# Reading a nanobody interface through its mutations

The target is a Cyanovirin-N domain-containing protein from Hypholoma sublateritium: MQLTTTFIAVFATAFAAFRGAEAQGFGVTCTNPVLSGSILTATCGNGHGGQTNSALDLNACVGLSGGNLVCQSNGDFLAHGCTGCSLIDVVISCDCPGFTFITLDECVTNDFGLLTCS

The starting binder is a nanobody (VHH): QVQLQESGGGLVQAGGSLRLSCAASGNIFSILASGWYRQAPGKERELVAGIFSDGSAKYADSVKGRFTISRDNAKNTVYLQMNSLKPEDTAVYYCAVFVLLRGGRGLRKVYWGQGTQVTVSS

Modelled complex:
């Protein structure tokens, strides 16, 4: 079963019945993503024609399962031995200790200009 | 919709070579990254090789020097050339393709192949 999230308008009614559409990751409305240590920064659209510079500690969103990076609440991926992390576009790769990578679009969303864990 | 077609698996003697292919078709604007994973019975799936949007590649230590990942962007196809195969390379191999979908909505999704068996006999 795929983890489905949703698209939201501020005045939208419940949209659980239309969960066939995947929630969009932060890369849809954010630009210039940069990784420094565990901190992801990006410039994100705020939904009102403006932009916000936002930062998020990926330890809150990313963990390690069986040697693979996964989306995980308070996953603390660096504490599980991940090193050498780099970001290309929205794809993070690390040595954990084996090489692994995941798209952060699965783990991070833009909440009206603020990077948040999905 | 994106569909992946994997091919190239099979039975080979130790020291032999195989080339895996994973062709992506459908509503693709671009491929952000691709990877080959493998899973042997009773073991966790592991990433073997990845190729990123800038053309750089990374490999698991167990396959460095023996495996080469490459891509043909015109065909939306990623390849894994596997040389000097060992019995411990025996596994089901899966491709994963991180796709930016066509249509201008910026939607990004990961697609997985159904898996192809590679068996290396000693």

Residues are numbered sequentially along each chain, not by an antibody scheme. Every structure and outcome here comes from computation, and none has been measured in a laboratory.

The site centers on target strands carrying I88, V91, S93, F99, F101, I102 and T103, a largely hydrophobic surface. The binder covers it with A33 in CDR1, L47 in the framework, F52 and D54 in CDR2, and F98 in CDR3. Two salt bridges accompany this packing, from binder K58 to target D95 and from binder R108 to target D105. The binder's framework residues E44 and R45 also meet target G66 and N68.

Each round mutates the working design, meaning the best design so far, and is compared with it.

## 1. D54L

Q: What happens when D54L puts a hydrophobic side chain in the binder's CDR2?

A: The variant ranks far lower. Binder D54 rests against target I88, so leucine might seem a natural partner, yet the mutant cannot be placed reliably on the target. Aspartate often stabilizes turns and may support the loop's shape here, although its one contact does not establish that. D54 stays.

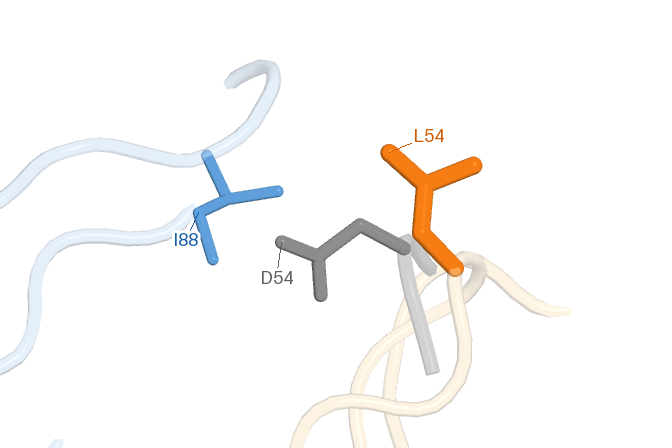
D54L is overlaid on the earlier pose beside target I88, with the old side chain gray, the new one orange and target residues blue. Only one of the repeated predictions is pictured each time, with dashes for its possible hydrogen bonds; the discussion ignores those that don't recur across predictions.

## 2. S30R

Q: How does S30R, which adds a positive charge to CDR1, affect the design?

A: It is predicted to be neutral. Binder S30 has no consistent partner, whereas R30 forms a salt bridge with target D89. Meanwhile, binder F98 loses its contact with target V91. The changes may offset each other, or an exposed salt bridge may be worth little in water. The mutation is not kept.

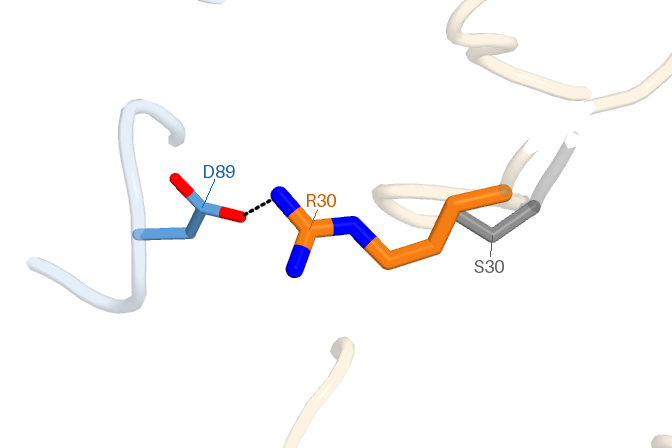
S30R is shown with target D89.

## 3. G106S

Q: What follows from giving a CDR3 glycine a small polar side chain with G106S?

A: The ranking hardly moves. Binder G106 only grazes target V28, and S106 finds no lasting contact. Binder F98 again loses target V91. Position 106 appears to contribute little with either residue, and the working design keeps glycine.

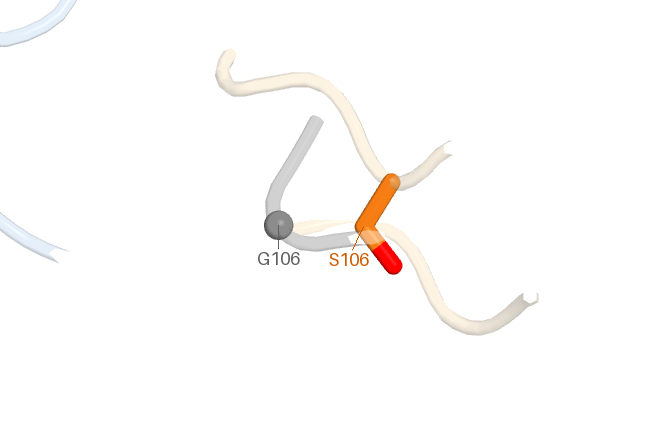
G106S is shown with the old binder laid onto the new pose and no target residue close enough to draw.

## 4. F52K

Q: F52K trades an aromatic ring in CDR2 for a charged chain. How does it fare?

A: It is predicted to be strongly deleterious. Binder F52 lies against target I88, V91, S93, F99 and F101, in the middle of the hydrophobic surface. With lysine, no dependable binding pose emerges. The likely reason is that the mutation removes a broad nonpolar face and introduces a charge that is costly to bury. F52 is retained.

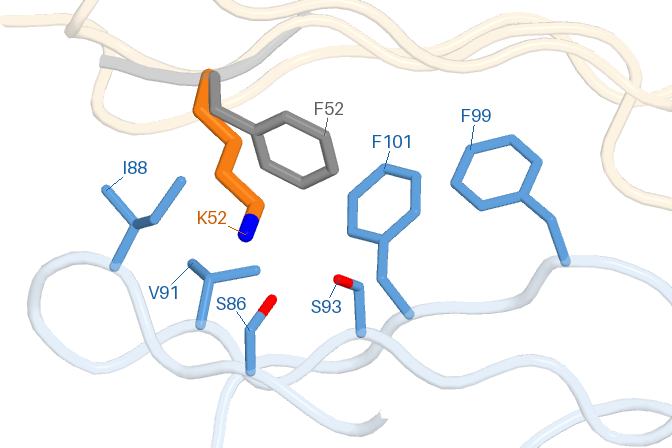
F52K is overlaid on the earlier pose among target S86, I88, V91, S93, F99 and F101.

## 5. K58F and K109R

Q: What is the effect of combining K58F in CDR2 with K109R in CDR3?

A: The pair is far inferior by the score. Binder K58 forms a salt bridge with target D95 and leans on target F99, while K109 has no stable contact. The double mutant's placement is uncertain. Losing the charge that pairs with D95 is a plausible cause, but this round cannot separate the two mutations. Neither is carried forward.

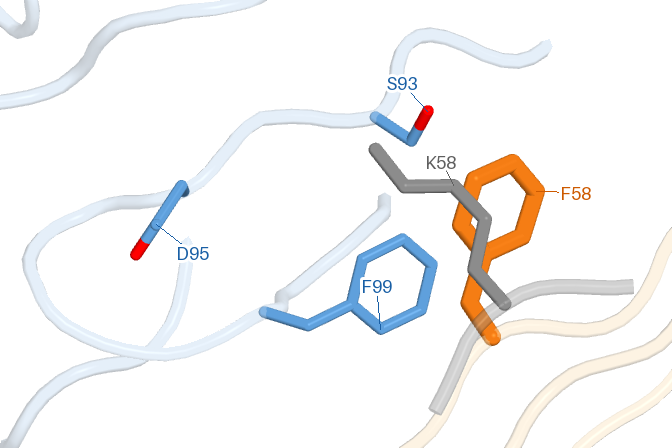
K58F is shown with target S93, D95 and F99.

## 6. S56L

Q: Where does the design rank with the larger, nonpolar side chain of S56L in CDR2?

A: It ranks about level with the working design. Binder S56 brushes target I88, and leucine makes no persistent contact at all. Being near a hydrophobic target residue does not ensure that a larger side chain will pack against it. Serine remains.

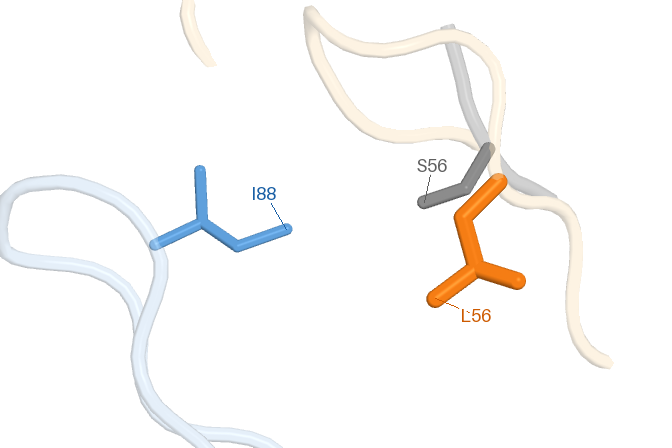
S56L is shown with target I88.

## 7. L107Y

Q: How does the design respond when L107Y brings an aromatic ring into CDR3?

A: The predicted effect is neutral. Binder L107 scarcely reaches target Q24, while tyrosine lies against both E22 and Q24. Binder F98 loses its contact with target V91. The added packing on these polar residues brings no evident net gain, so L107 stays.

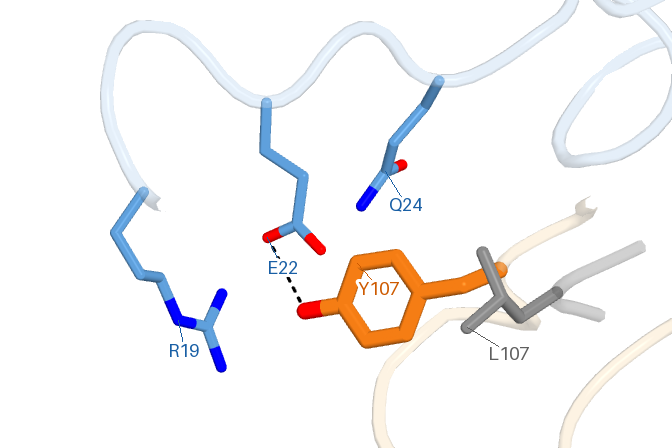
L107Y is shown with target R19, E22 and Q24.

## 8. S34R

Q: What does S34R, a long cationic substitution in CDR1, do?

A: By the score, the variant is about equal to the working design. Serine and arginine both just skim target F101, and binder F98 loses contact with target V91 and I102. Arginine gains no partner, and some variation in F98's packing seems tolerable. The working design is unchanged.

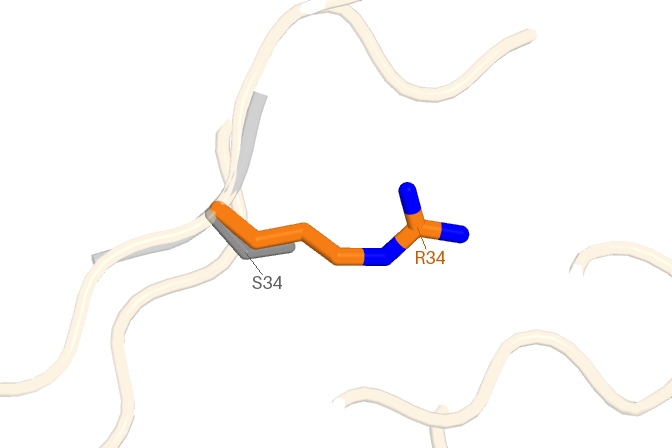
S34R is shown with no target residue near enough to draw.

## 9. D54W

Q: What happens if CDR2 receives a large aromatic residue through D54W?

A: This mutant ranks far lower. The contact between binder D54 and target I88 gives way to a complex with no trustworthy pose. Leucine and tryptophan differ greatly in shape, but both add nonpolar bulk and remove a charge. That suggests the position depends on aspartate's small size, polarity or effect on the loop, and D54 is kept.

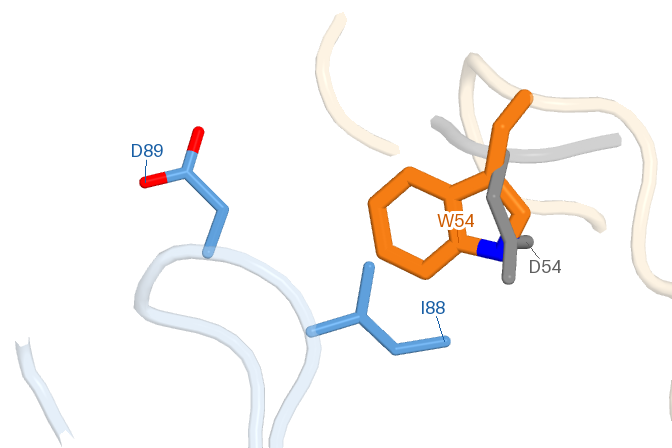
D54W is overlaid on the earlier pose near target I88 and D89.

## 10. G50W and R105F

Q: How do two new aromatics, G50W in CDR2 and R105F in CDR3, fare together?

A: They are predicted to be deleterious. Binder G50 lightly touches target F99 and F101, and binder R105 does the same with target Q24 and V28. The variant has no well-defined pose. Tryptophan may crowd the target's rings where glycine leaves room, though R105F could also be responsible. Both are dropped.

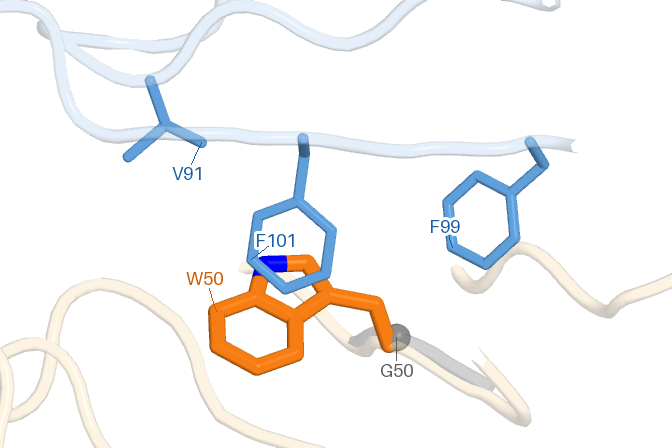
G50W is overlaid on the earlier pose with target V91, F99 and F101.

## 11. S56I

Q: What comes of S56I, which places a beta-branched side chain in CDR2?

A: The rank is essentially unchanged. Serine's faint contact with target I88 disappears, and isoleucine gains nothing steady in its place. Together with S56L, this suggests that binder position 56 tolerates aliphatic bulk without using it. S56 stays.

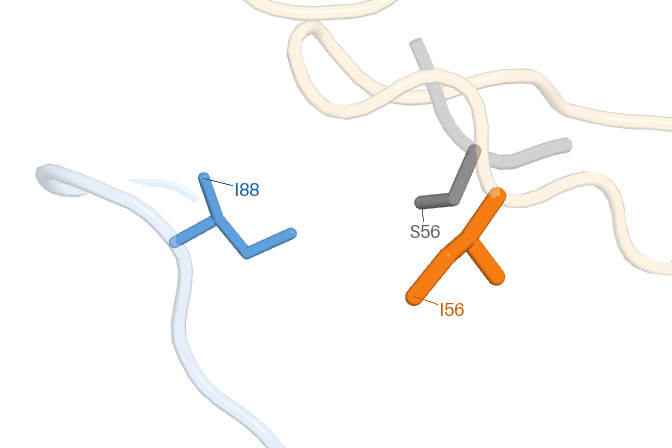
S56I is shown with target I88.

## 12. V110T

Q: V110T exchanges a methyl group for a hydroxyl in CDR3. What is the result?

A: The variant ranks higher. Binder V110 makes only glancing contact with target T103 and E106, whereas T110 hydrogen-bonds to E106. Threonine keeps valine's branched shape while offering a donor to an acidic neighbor, which probably explains the gain. Binder F98 also rearranges its contacts, gaining target V90 and losing F101 and I102. V110T enters the working design.

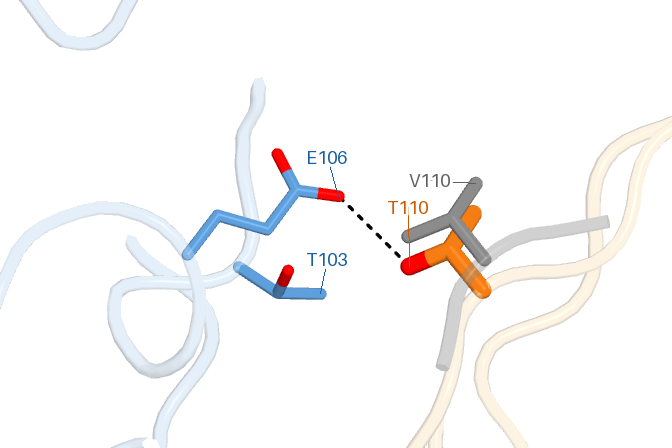
V110T is shown with target T103 and E106.

## 13. K109A

Q: What happens when K109A shortens the neighboring CDR3 residue and removes its charge?

A: The mutation is predicted to be beneficial. In the working design, binder K109 now forms a salt bridge with target E22, and alanine gives this up without a steady replacement. The pose shifts: binder F98 regains target F101 and I102 while leaving V90, and binder R108 loses its hydrogen bond to the backbone of target G27.

The smaller residue may let CDR3 settle more favorably on the hydrophobic strands, but the contacts alone do not settle the cause. K109A joins V110T in the working design.

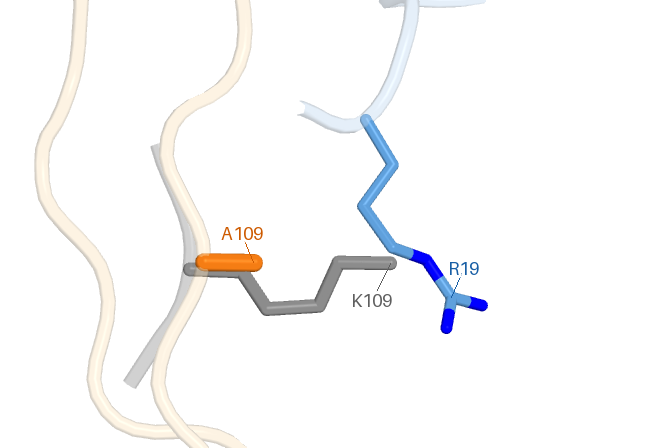
K109A is shown near target R19, with the old binder laid onto the new pose.

## 14. Y111W

Q: How does swapping one CDR3 aromatic for another, Y111W, turn out?

A: The result is far inferior by the score. In the current pose, binder Y111 sits against target A17 and R19. With tryptophan, the binder has no reliable placement. The larger ring system may not fit, or tyrosine's hydroxyl may matter in a way these contacts do not reveal. Y111 is retained.

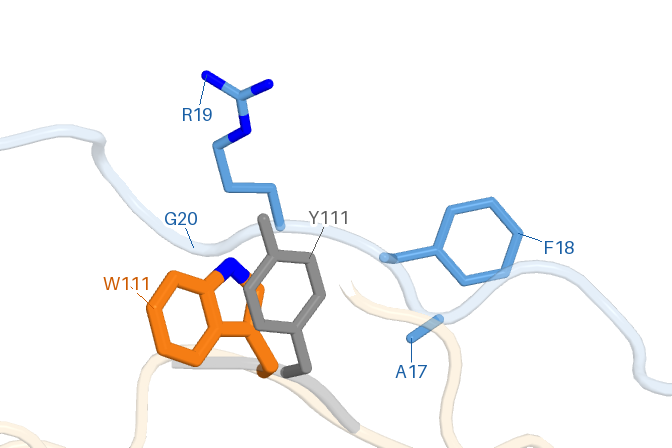
Y111W is overlaid on the earlier pose beside target A17, F18, R19 and G20.

## 15. R105T

Q: What is the effect of R105T, which makes a CDR3 side chain short and uncharged?

A: It is predicted to make little difference. Binder R105 has a backbone hydrogen bond to target Q24, while T105 holds no regular contact. That bond and the positive charge both seem dispensable. The working design keeps R105.

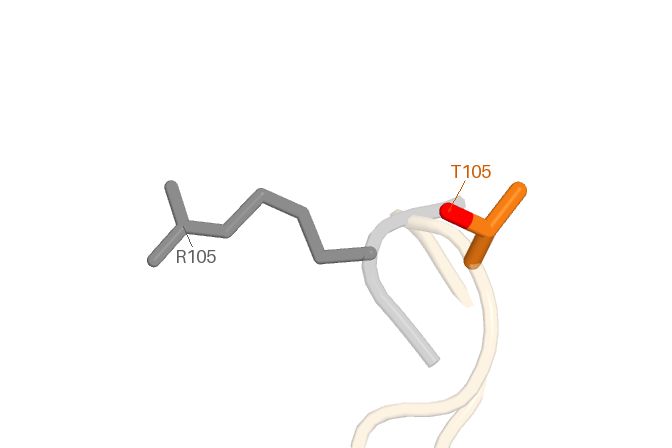
R105T is shown with the old binder laid onto the new pose and no target residue within drawing distance.

## 16. Y111R

Q: Where does Y111R, with a flexible charged chain in CDR3, place the design?

A: It ranks far below the working design. Tyrosine's packing against target A17 and R19 is replaced by an uncertain pose. Repulsion from target R19 could contribute, but it cannot explain the similar result with uncharged tryptophan. A need for tyrosine's particular size and shape would fit both variants. Y111 stays.

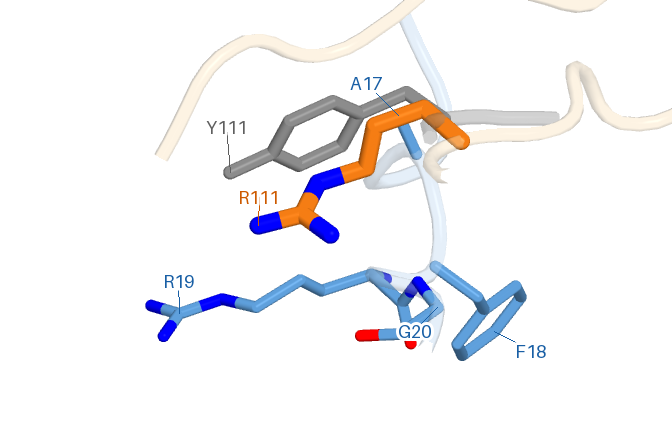
Y111R is overlaid on the earlier pose beside target A17, F18, R19 and G20.

## 17. K58R and L100I

Q: What do two conservative mutations, K58R in CDR2 and L100I in CDR3, do together?

A: The pair is superior by the score. By this round, binder K58 hydrogen-bonds to target S86 and S93 and rests on F99, without its original salt bridge. R58 pairs with target D95, hydrogen-bonds to the backbones of G84 and S93 and to the S93 side chain, and lies against S93, C94 and F99. Binder position 100 has no consistent target contact with either residue.

Arginine's broad guanidinium group can reach several acceptors at once, which offers a plausible explanation. However, neither mutation is tested alone, and I100 could act through loop shape. Both are carried forward.

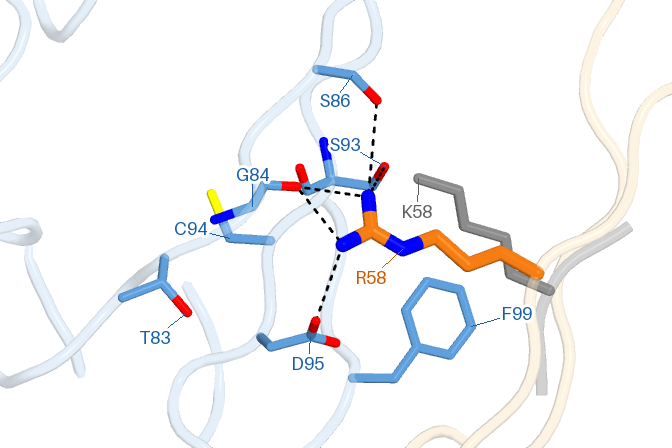
K58R is shown with target T83, G84, S86, S93, C94, D95 and F99.

## The final design

The best design carries K58R, L100I, K109A and V110T. It ranks far higher than the start, and its interface is predicted with confidence.

Its sequence is: QVQLQESGGGLVQAGGSLRLSCAASGNIFSILASGWYRQAPGKERELVAGIFSDGSARYADSVKGRFTISRDNAKNTVYLQMNSLKPEDTAVYYCAVFVILRGGRGLRATYWGQGTQVTVSS

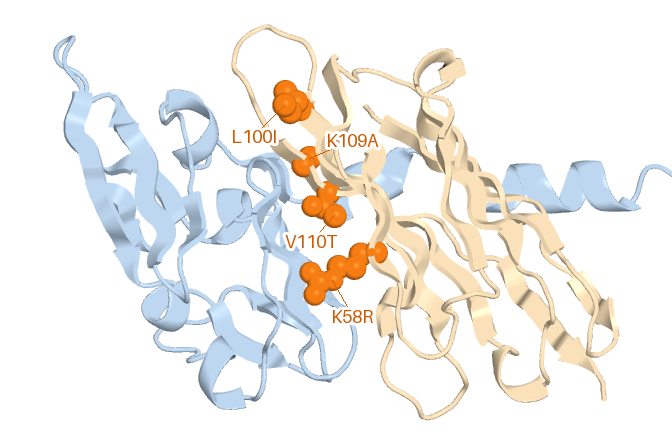
The final complex is shown with the target pale blue, the binder pale orange and the side chains that differ from the start as orange spheres.

## What this target wants from a binder

The predictions favor hydrophobic coverage of the target's strands. Binder F52 supplies an aromatic face to target I88, V91, F99 and F101, and binder F98 covers V91 and F101 through T103. Binder A33, Y37 and L47 complete this patch.

Around it, the favored design matches the target's acidic residues with cations or hydrogen-bond donors: binder R58 with D95, R108 with D105, and T110 with E106. The predictions also prefer alanine to lysine at binder position 109, where it rests against target E22 in the final model. They favor keeping aspartate at 54, beside target I88, and tyrosine at 111, against target A17.

They argue against lysine at binder position 52, hydrophobic bulk at 54, and tryptophan or arginine at 111. K58F with K109R and G50W with R105F are disfavored as pairs. The substitutions tried singly at 30, 34, 56, 105, 106 and 107 change little, even when they add a contact, so a new interaction is best judged by its predicted effect on the whole complex.